Interviewer: The target is an integrase from Planctomycetota, possibly a single domain of it: MKKHEWREKTEDGGVRLVTATRHAGKWALQSRLKSEMEWTKFPTIPLEDLEALREVIWNKYQRSRVPHGHVLEIDQLIERAKN

The starting antibody Fv, numbered sequentially along each chain, is: VH: EVKLHQSGAELVNPGASVKISCKAPGYTFTDNVIEWVKQRPGHGLEWIGEILLSSGLTNYNEKFKDKATFTADTSSNTAYMQLSSLTSDDSAVYYCAKESLKYWGQGTTVTVSS VL: DIELTQSPSSMYASLGERVTITCKASQDIKKFLNWFQQKPGKSPKTLIYHASTLADGVPSRFSGSGSGQDYSLIISSLEFEDMGIYYCLQQRRTPSTFGGGTKLELK

Predicted complex (target, then binder):
């Protein structure tokens, strides 16, 4: 199971923690405000989070930390989310 | 050493279809992504799309979604691109490539007769 | 789609001359830019990855630089075998897109 994590600033100055996991070709995402204890799971990954995930995955692919196929999978999810 | 081998040149009639093959080296379970590129004189290079050989997942450039169809044979590590409803605009050299276009096949020339 | 504008579209240069080819993206591509050389009748050959990384077997006279939207390929001292067409490529976002090419001819 592959796990990918990043942080981003919210518009009000807080910090959003994001975790994406891949299992058997399926991607799942959850997030939490740093000030809170509870994680929010996303049955359908929002487009903005897919785009952020794509940047994380691409950088890891460039460093040989993930296979090219993971980038393709995320790009397919992005295209579906735009429709 | 990574070498991609493509099928030979094609001379075809308008309205027909053609299927180009691209054999990639690797294991039966190798996570290969094959990308396809069109080159026509005066139009430079165009990215057509990509296929993950292990699963058959594809992404198409919207420009080519009604022209090209990708398939794969995982047992032979071979990708295929079928071009349908051929016109003179489809006359071009077609390349397969892998690893973010790092390794290129030798190209397949398709000529659509008038 | 991310548009890449190469300059110049063609040029003549003398042996030993320093040659610079530029590639401007319509948006930030975060160094996800490759450079290719293509000679007549041949498939493209990769020169530079990730804006500045030299591919194996490519002569050290080739180099790449840039970030954001602005990238350059540099040939420090032109050789006869450097004749051909040069392309940039972005893979920051699908679909991948190429620049229009730069035809380099020896004077």
């Amino acid at each position: 199971m592959k796990k990918h994590e990043w942080r981003e600033k919210t518009e009000d100055g807080g910090v959003r923690l994001v975790t994406a996991t891949r299992h058997a070709g399926k991607w799942a995402l959850q997030s939490r405000l740093k000030s809170e204890m509870e994680w929010t799971k996303f049955p359908t990954i929002p487009l903005e989070d897919l785009e952020a995930l794509r940047e994380v995955i691409w950088n890891k692919y460039q460093r040989s930390r993930v296979p090219h196929g993971h980038v393709l999978e995320i790009d397919q999810l992005i295209e579906r989310a735009k429709n | 050493e990574v070498k991609l081998h493509q099928s030979g040149a094609e001379l075809v009639n308008p309205g027909a279809s053609v299927k180009i093959s691209c054999k990639a080296p690797g294991y039966t379970f190798t996570d290969n992504v094959i990308e396809w590129v069109k080159q026509r004189p005066g139009h430079g290079l165009e990215w057509i799309g990509e296929i993950l050989l292990s699963s058959g997942l594809t992404n198409y450039n919207e420009k080519f979604k009604d022209k090209a169809t990708f398939t794969a044979d995982t047992s032979s590590n071979t990708a295929y691109m079928q071009l349908s409803s051929l016109t003179s605009d489809d006359s071009a050299v077609y390349y397969c490539a892998k690893e973010s276009l790092k390794y290129w096949g030798q190209g397949t020339t398709v000529t659509v007769s008038s | 789609d991310i548009e890449l504008t190469q300059s110049p579209s063609s040029m003549y240069a003398s042996l030993g001359e320093r040659v610079t080819i530029t590639c401007k993206a319509s948006q930030d591509i975060k160094k996800f830019l490759n450079w290719f050389q293509q000679k007549p009748g041949k498939s493209p050959k990769t020169l530079i990855y990730h804006a500045s990384t030299l591919a194996d077997g490519v002569p050290s006279r080739f180099s790449g630089s840039g970030s954001g939207q602005d990238y350059s390929l540099i040939i420090s001292s032109l050789e006869f075998e450097d004749m051909g067409i040069y392309y940039c490529l972005q893979q920051r976002r699908t679909p991948s897109t190429f620049g229009g090419g730069t035809k380099l001819e020896l004077k």

Designer: All structures and outcomes here are computed predictions, with no experimental confirmation.

Interviewer: The first candidate combines heavy S100Y and light F32Y. The serine hydrogen-bonds to target Y61, and the phenylalanine rests against target W58. Is this variant worse at binding than the start?

Designer: No, it is predicted to be better and becomes the best design so far. Heavy Y100 lies against target W58, Y61, H68 and V71 and hydrogen-bonds to H68, as heavy E50 now does too. Light Y32 stays against W58. The larger residue at heavy 100 probably fills an aromatic-rich patch, though the mutations share the credit.

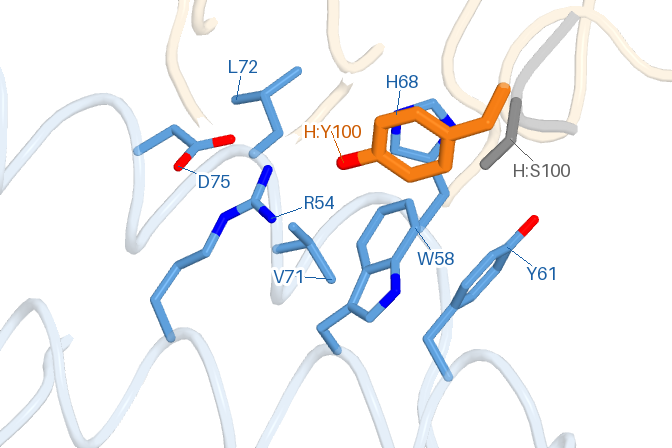
Heavy S100Y near target W58, Y61, H68 and V71, with the old side chain gray, the new one orange and target residues blue. Here and below, any dashes link polar atoms that lie close in one sampled model; the text counts only contacts that most of the models share.

Interviewer: Heavy E50 also touches target L72 and sits near the like-charged D75. Explain what heavy E50R/Y100S, which also removes that new ring, does to binding.

Designer: It impairs predicted binding. Heavy R50 forms a salt bridge with target D75, but loses the H68 bond and approaches the positive R54. Heavy S100 bonds to H68 without the ring's packing. Either change could be costly.

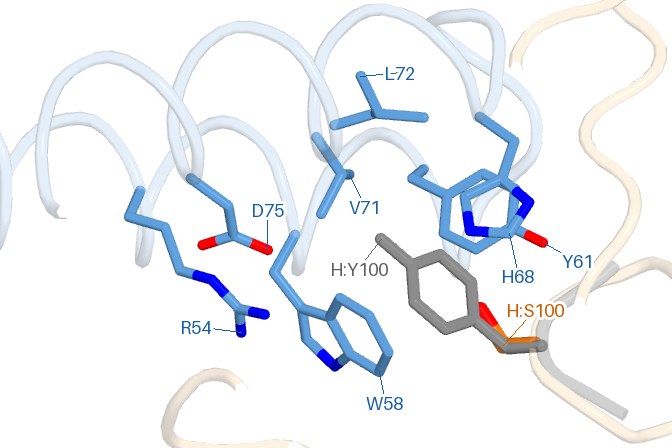
Heavy Y100S near target W58, Y61, H68 and V71.

Interviewer: Does heavy E50R with light R92L impair binding? Heavy E50 bonds to target H68, while light R92 only grazes target R54.

Designer: Yes, predicted binding is severely impaired. Light L92 finds no stable partner. Heavy R50 again pairs with target D75 near R54, while it and heavy V33 and L57 lose target L72. That disturbed hydrophobic packing may outweigh the salt bridge.

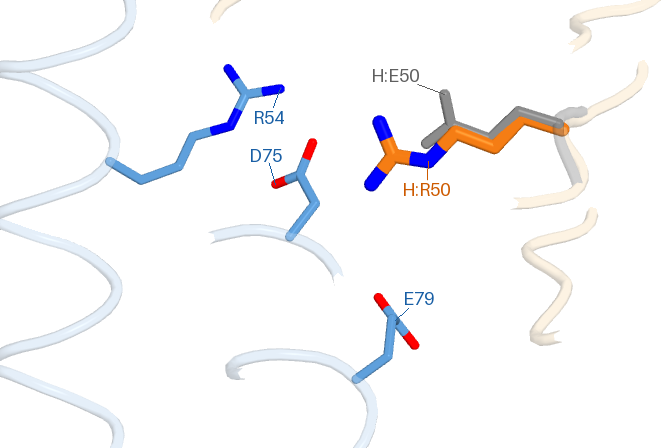
Heavy E50R near target R54, D75 and E79, with the old binder laid onto the new pose.

Interviewer: Heavy E99 hydrogen-bonds to target Y61, next to heavy Y100 in its aromatic patch. Is heavy E99G/Y100P harmful or helpful?

Designer: Very harmful in the prediction, which cannot place the antibody reliably. Removing both side chains while putting flexible glycine beside rigid proline plausibly reshapes this loop, CDR-H3.

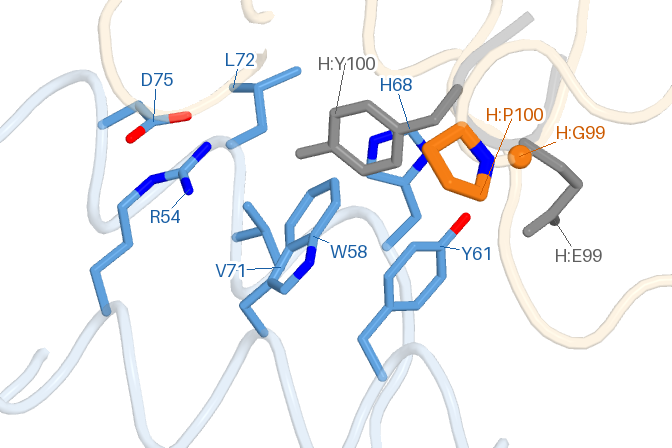
Heavy E99G/Y100P near target W58, Y61 and H68.

Interviewer: Would heavy V33Y/N59K strengthen the grip? The valine touches target H68 and L72; the asparagine bonds to L72's backbone and meets Q76.

Designer: No, the predicted grip is far weaker, and the binding arrangement is uncertain. Tyrosine may crowd the valine's space, or lysine may forfeit the backbone bond.

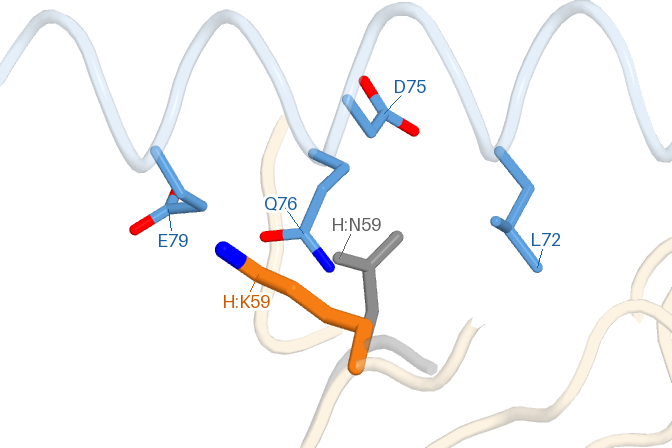
Heavy N59K near target L72, D75, Q76 and E79, with the variant laid onto the earlier design's pose.

Interviewer: How is the favourability of binding affected by heavy Y100V with light R92N? These replace the ring bonded to target H68 and the arginine skimming target R54.

Designer: It drops sharply in the prediction. Heavy V100 still meets target W58, Y61 and H68 but misses V71, and neither it nor heavy E50 bonds to H68. Light N92 remains marginal. Hydrophobicity without tyrosine's reach and hydroxyl seems insufficient.

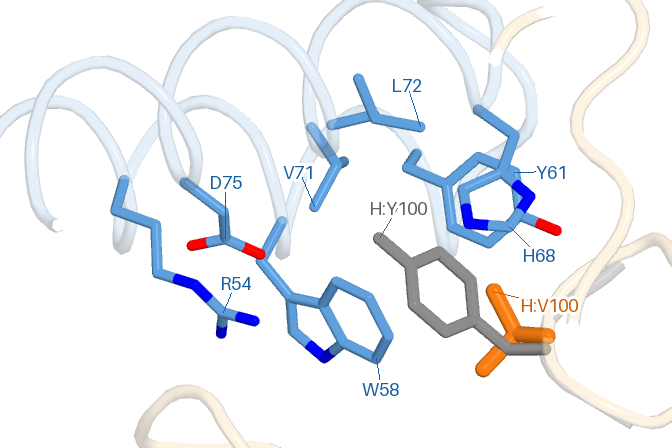
Heavy Y100V near target W58, Y61, H68 and V71.

Interviewer: Light Q91 touches target W58 and bonds through its backbone to R54. Is light Q91E with heavy E50S, which shortens a partner of target H68, worse than the best design so far?

Designer: Yes, it is predicted to be far worse. Light E91 keeps its contacts, but heavy S50 hardly reaches target L72, and heavy E35, S50 and Y100 lose contact or bonding with H68. I suspect that disruption, though the new charge at light 91 could also hurt.

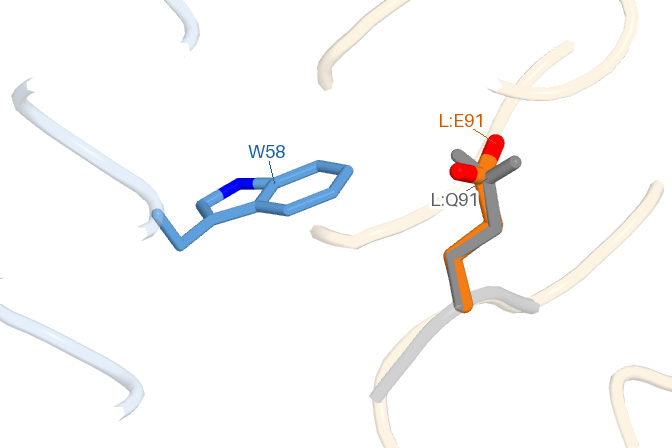
Light Q91E beside target W58.

Interviewer: Explain what heavy E50R does alone, replacing the glutamate beside target H68, L72 and D75.

Designer: It greatly impairs predicted binding and leaves no trustworthy arrangement. Glutamate's bond to H68 apparently matters more than its repulsion from D75. Oddly, the loss was smaller alongside heavy Y100S, which the contacts don't explain.

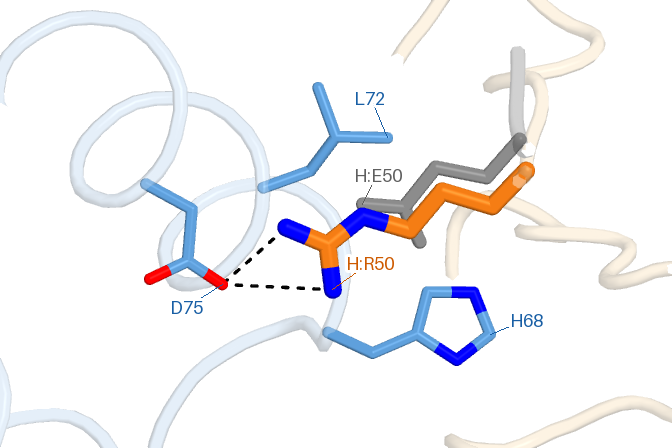
Heavy E50R near target H68, L72 and D75.

Interviewer: Does heavy E50M/L57I impair binding? Besides that glutamate, it replaces a leucine lying along target L72, E73 and Q76.

Designer: Yes, heavily, according to the prediction. Both new residues touch only target L72, while heavy L52 loses that contact and heavy N59 its backbone bond. Methionine cannot reproduce glutamate's H68 bond, and isoleucine's earlier branching may fit this helix poorly.

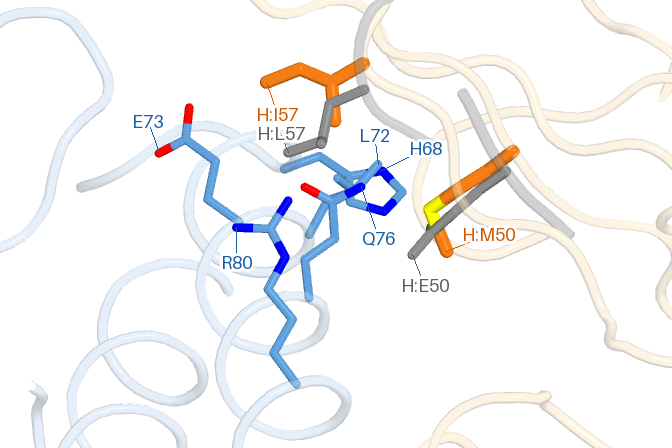
Heavy E50M/L57I near target H68, L72, E73 and Q76.

Interviewer: Light R92 just brushes target R54. Is light R92L alone harmful or helpful?

Designer: Neither; it is predicted to be roughly neutral and is not kept. Leucine is equally peripheral, suggesting that heavy E50R drove the loss when the two were combined.

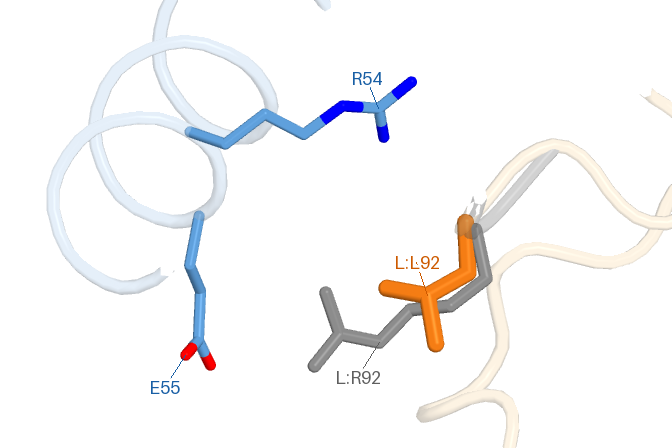
Light R92L near target R54 and E55.

Interviewer: Light Y32 leans against target W58. Would light Y32N strengthen the grip?

Designer: Yes, it strengthens predicted binding, giving a new best design so far. Light N32 keeps the contact and adds a hydrogen bond to W58, so a small amide appears to suit this spot better than a ring. Light R92 now forms a salt bridge with target E55.

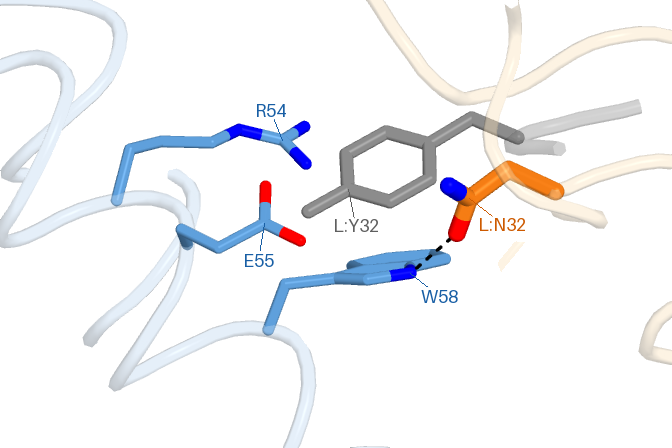
Light Y32N near target R54, E55 and W58.

Interviewer: How is binding favourability affected by heavy V33Y with light Y49N? The valine meets target H68 and L72, and the framework tyrosine scarcely reaches target Q62.

Designer: Its predicted value falls steeply, with no dependable placement. Both candidates containing heavy V33Y behave this way, hinting at crowding, although it never appears alone.

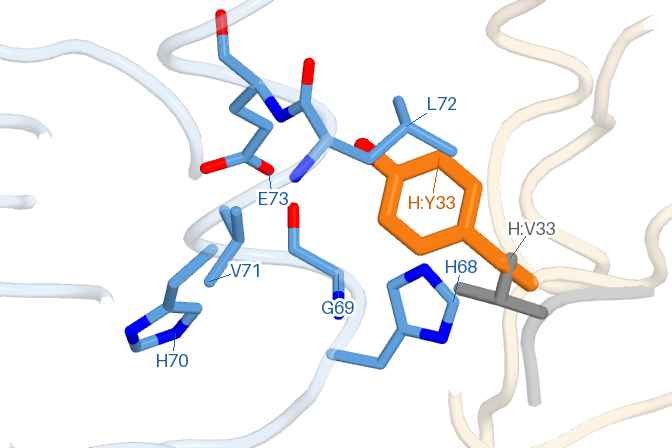
Heavy V33Y near target H68, G69 and L72, with the variant laid onto the earlier design's pose.

Interviewer: Heavy D31 touches target P67 and bonds to G69's backbone, while light R92 pairs with target E55. Is heavy D31Y with light R92T worse?

Designer: Yes, it is predicted to be worse. Heavy Y31 meets target R22 and P67 but gives up the G69 bond. Light T92 loses the salt bridge, though light K30 picks up E55. The ring's bulk or the missing arginine could be responsible.

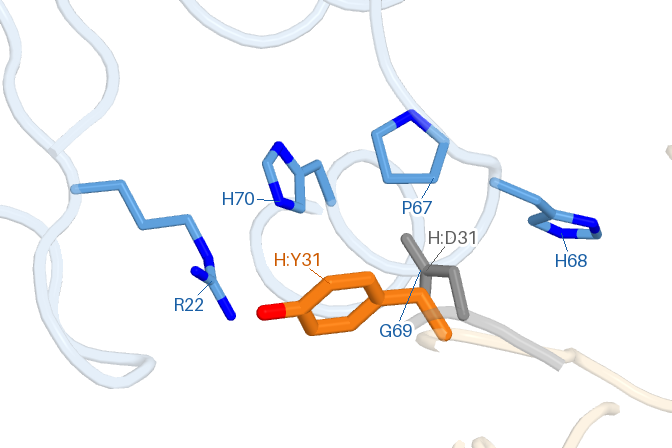
Heavy D31Y near target R22, P67 and G69.

Interviewer: Explain what heavy E99P/Y100S does, replacing the glutamate bonded to target Y61 and the tyrosine in the aromatic patch.

Designer: It badly impairs predicted binding. Both new residues bond to target Y61, but the ring's packing disappears, and heavy E35 and E50 lose their hold on target H68. Polar bonds seemingly cannot substitute for filling that patch.

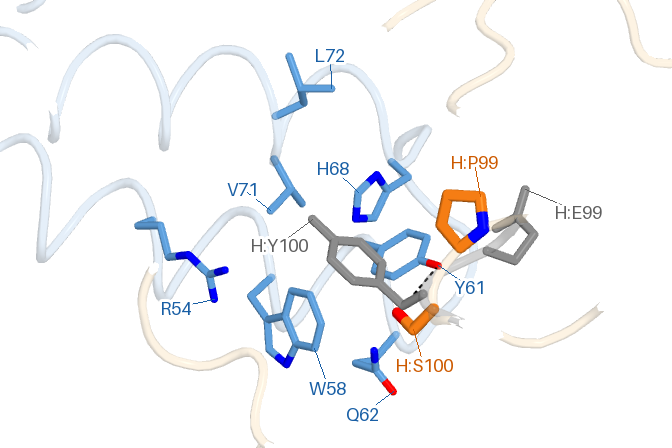
Heavy E99P/Y100S near target W58, Y61, H68 and V71.

Interviewer: Does heavy D31N/T58S impair binding? The aspartate meets target P67 and G69, and the threonine's backbone bonds to target Q76.

Designer: No, it improves predicted binding and is kept. Heavy N31 retains P67 without the G69 bond, and heavy S58 hardly reaches Q76. The contacts don't explain the gain, and neither mutation can be credited alone.

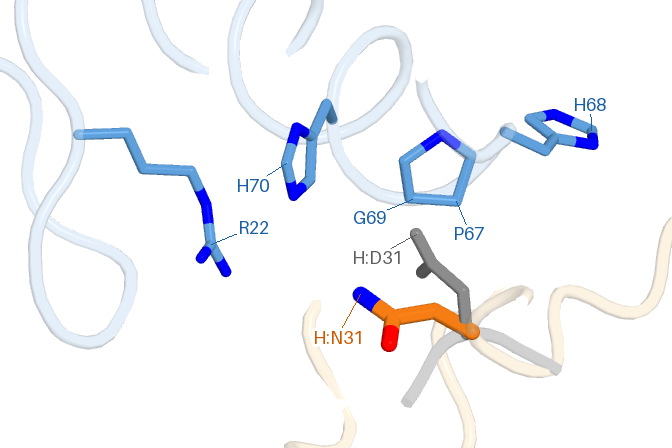
Heavy D31N near target P67, H68 and G69.

Interviewer: Which design is best overall?

Designer: That one, carrying heavy D31N/T58S/S100Y and light F32N, by way of tyrosine. It is predicted to bind far better than the start, with a confidently modelled interface: VH: EVKLHQSGAELVNPGASVKISCKAPGYTFTNNVIEWVKQRPGHGLEWIGEILLSSGLSNYNEKFKDKATFTADTSSNTAYMQLSSLTSDDSAVYYCAKEYLKYWGQGTTVTVSS VL: DIELTQSPSSMYASLGERVTITCKASQDIKKNLNWFQQKPGKSPKTLIYHASTLADGVPSRFSGSGSGQDYSLIISSLEFEDMGIYYCLQQRRTPSTFGGGTKLELK

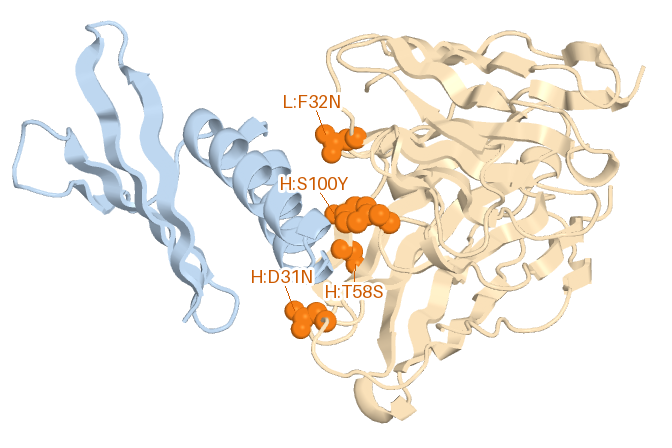
The final complex, with the target pale blue, the binder pale orange and side chains that differ from the start as orange spheres.

Interviewer: What does this target want from a binder?

Designer: The predictions favor tyrosine at heavy 100, covering target W58, Y61, H68 and V71, with heavy E50 bonding to H68 and heavy E99 to Y61. Around target L72, they favor keeping aliphatic heavy V33, L52 and L57, plus the backbone-binding amide of heavy N59. Asparagine suits light 32, against target W58. The best design also has heavy N31 beside target P67, and light R92 and R93 pairing with target E55 and E51, though R92 was replaceable earlier.

They disfavor replacing heavy E50, even to relieve its repulsion from target D75. On the evidence of paired mutations, also avoid shrinking heavy Y100, putting proline in CDR-H3, or placing bulky rings at heavy 31 and 33.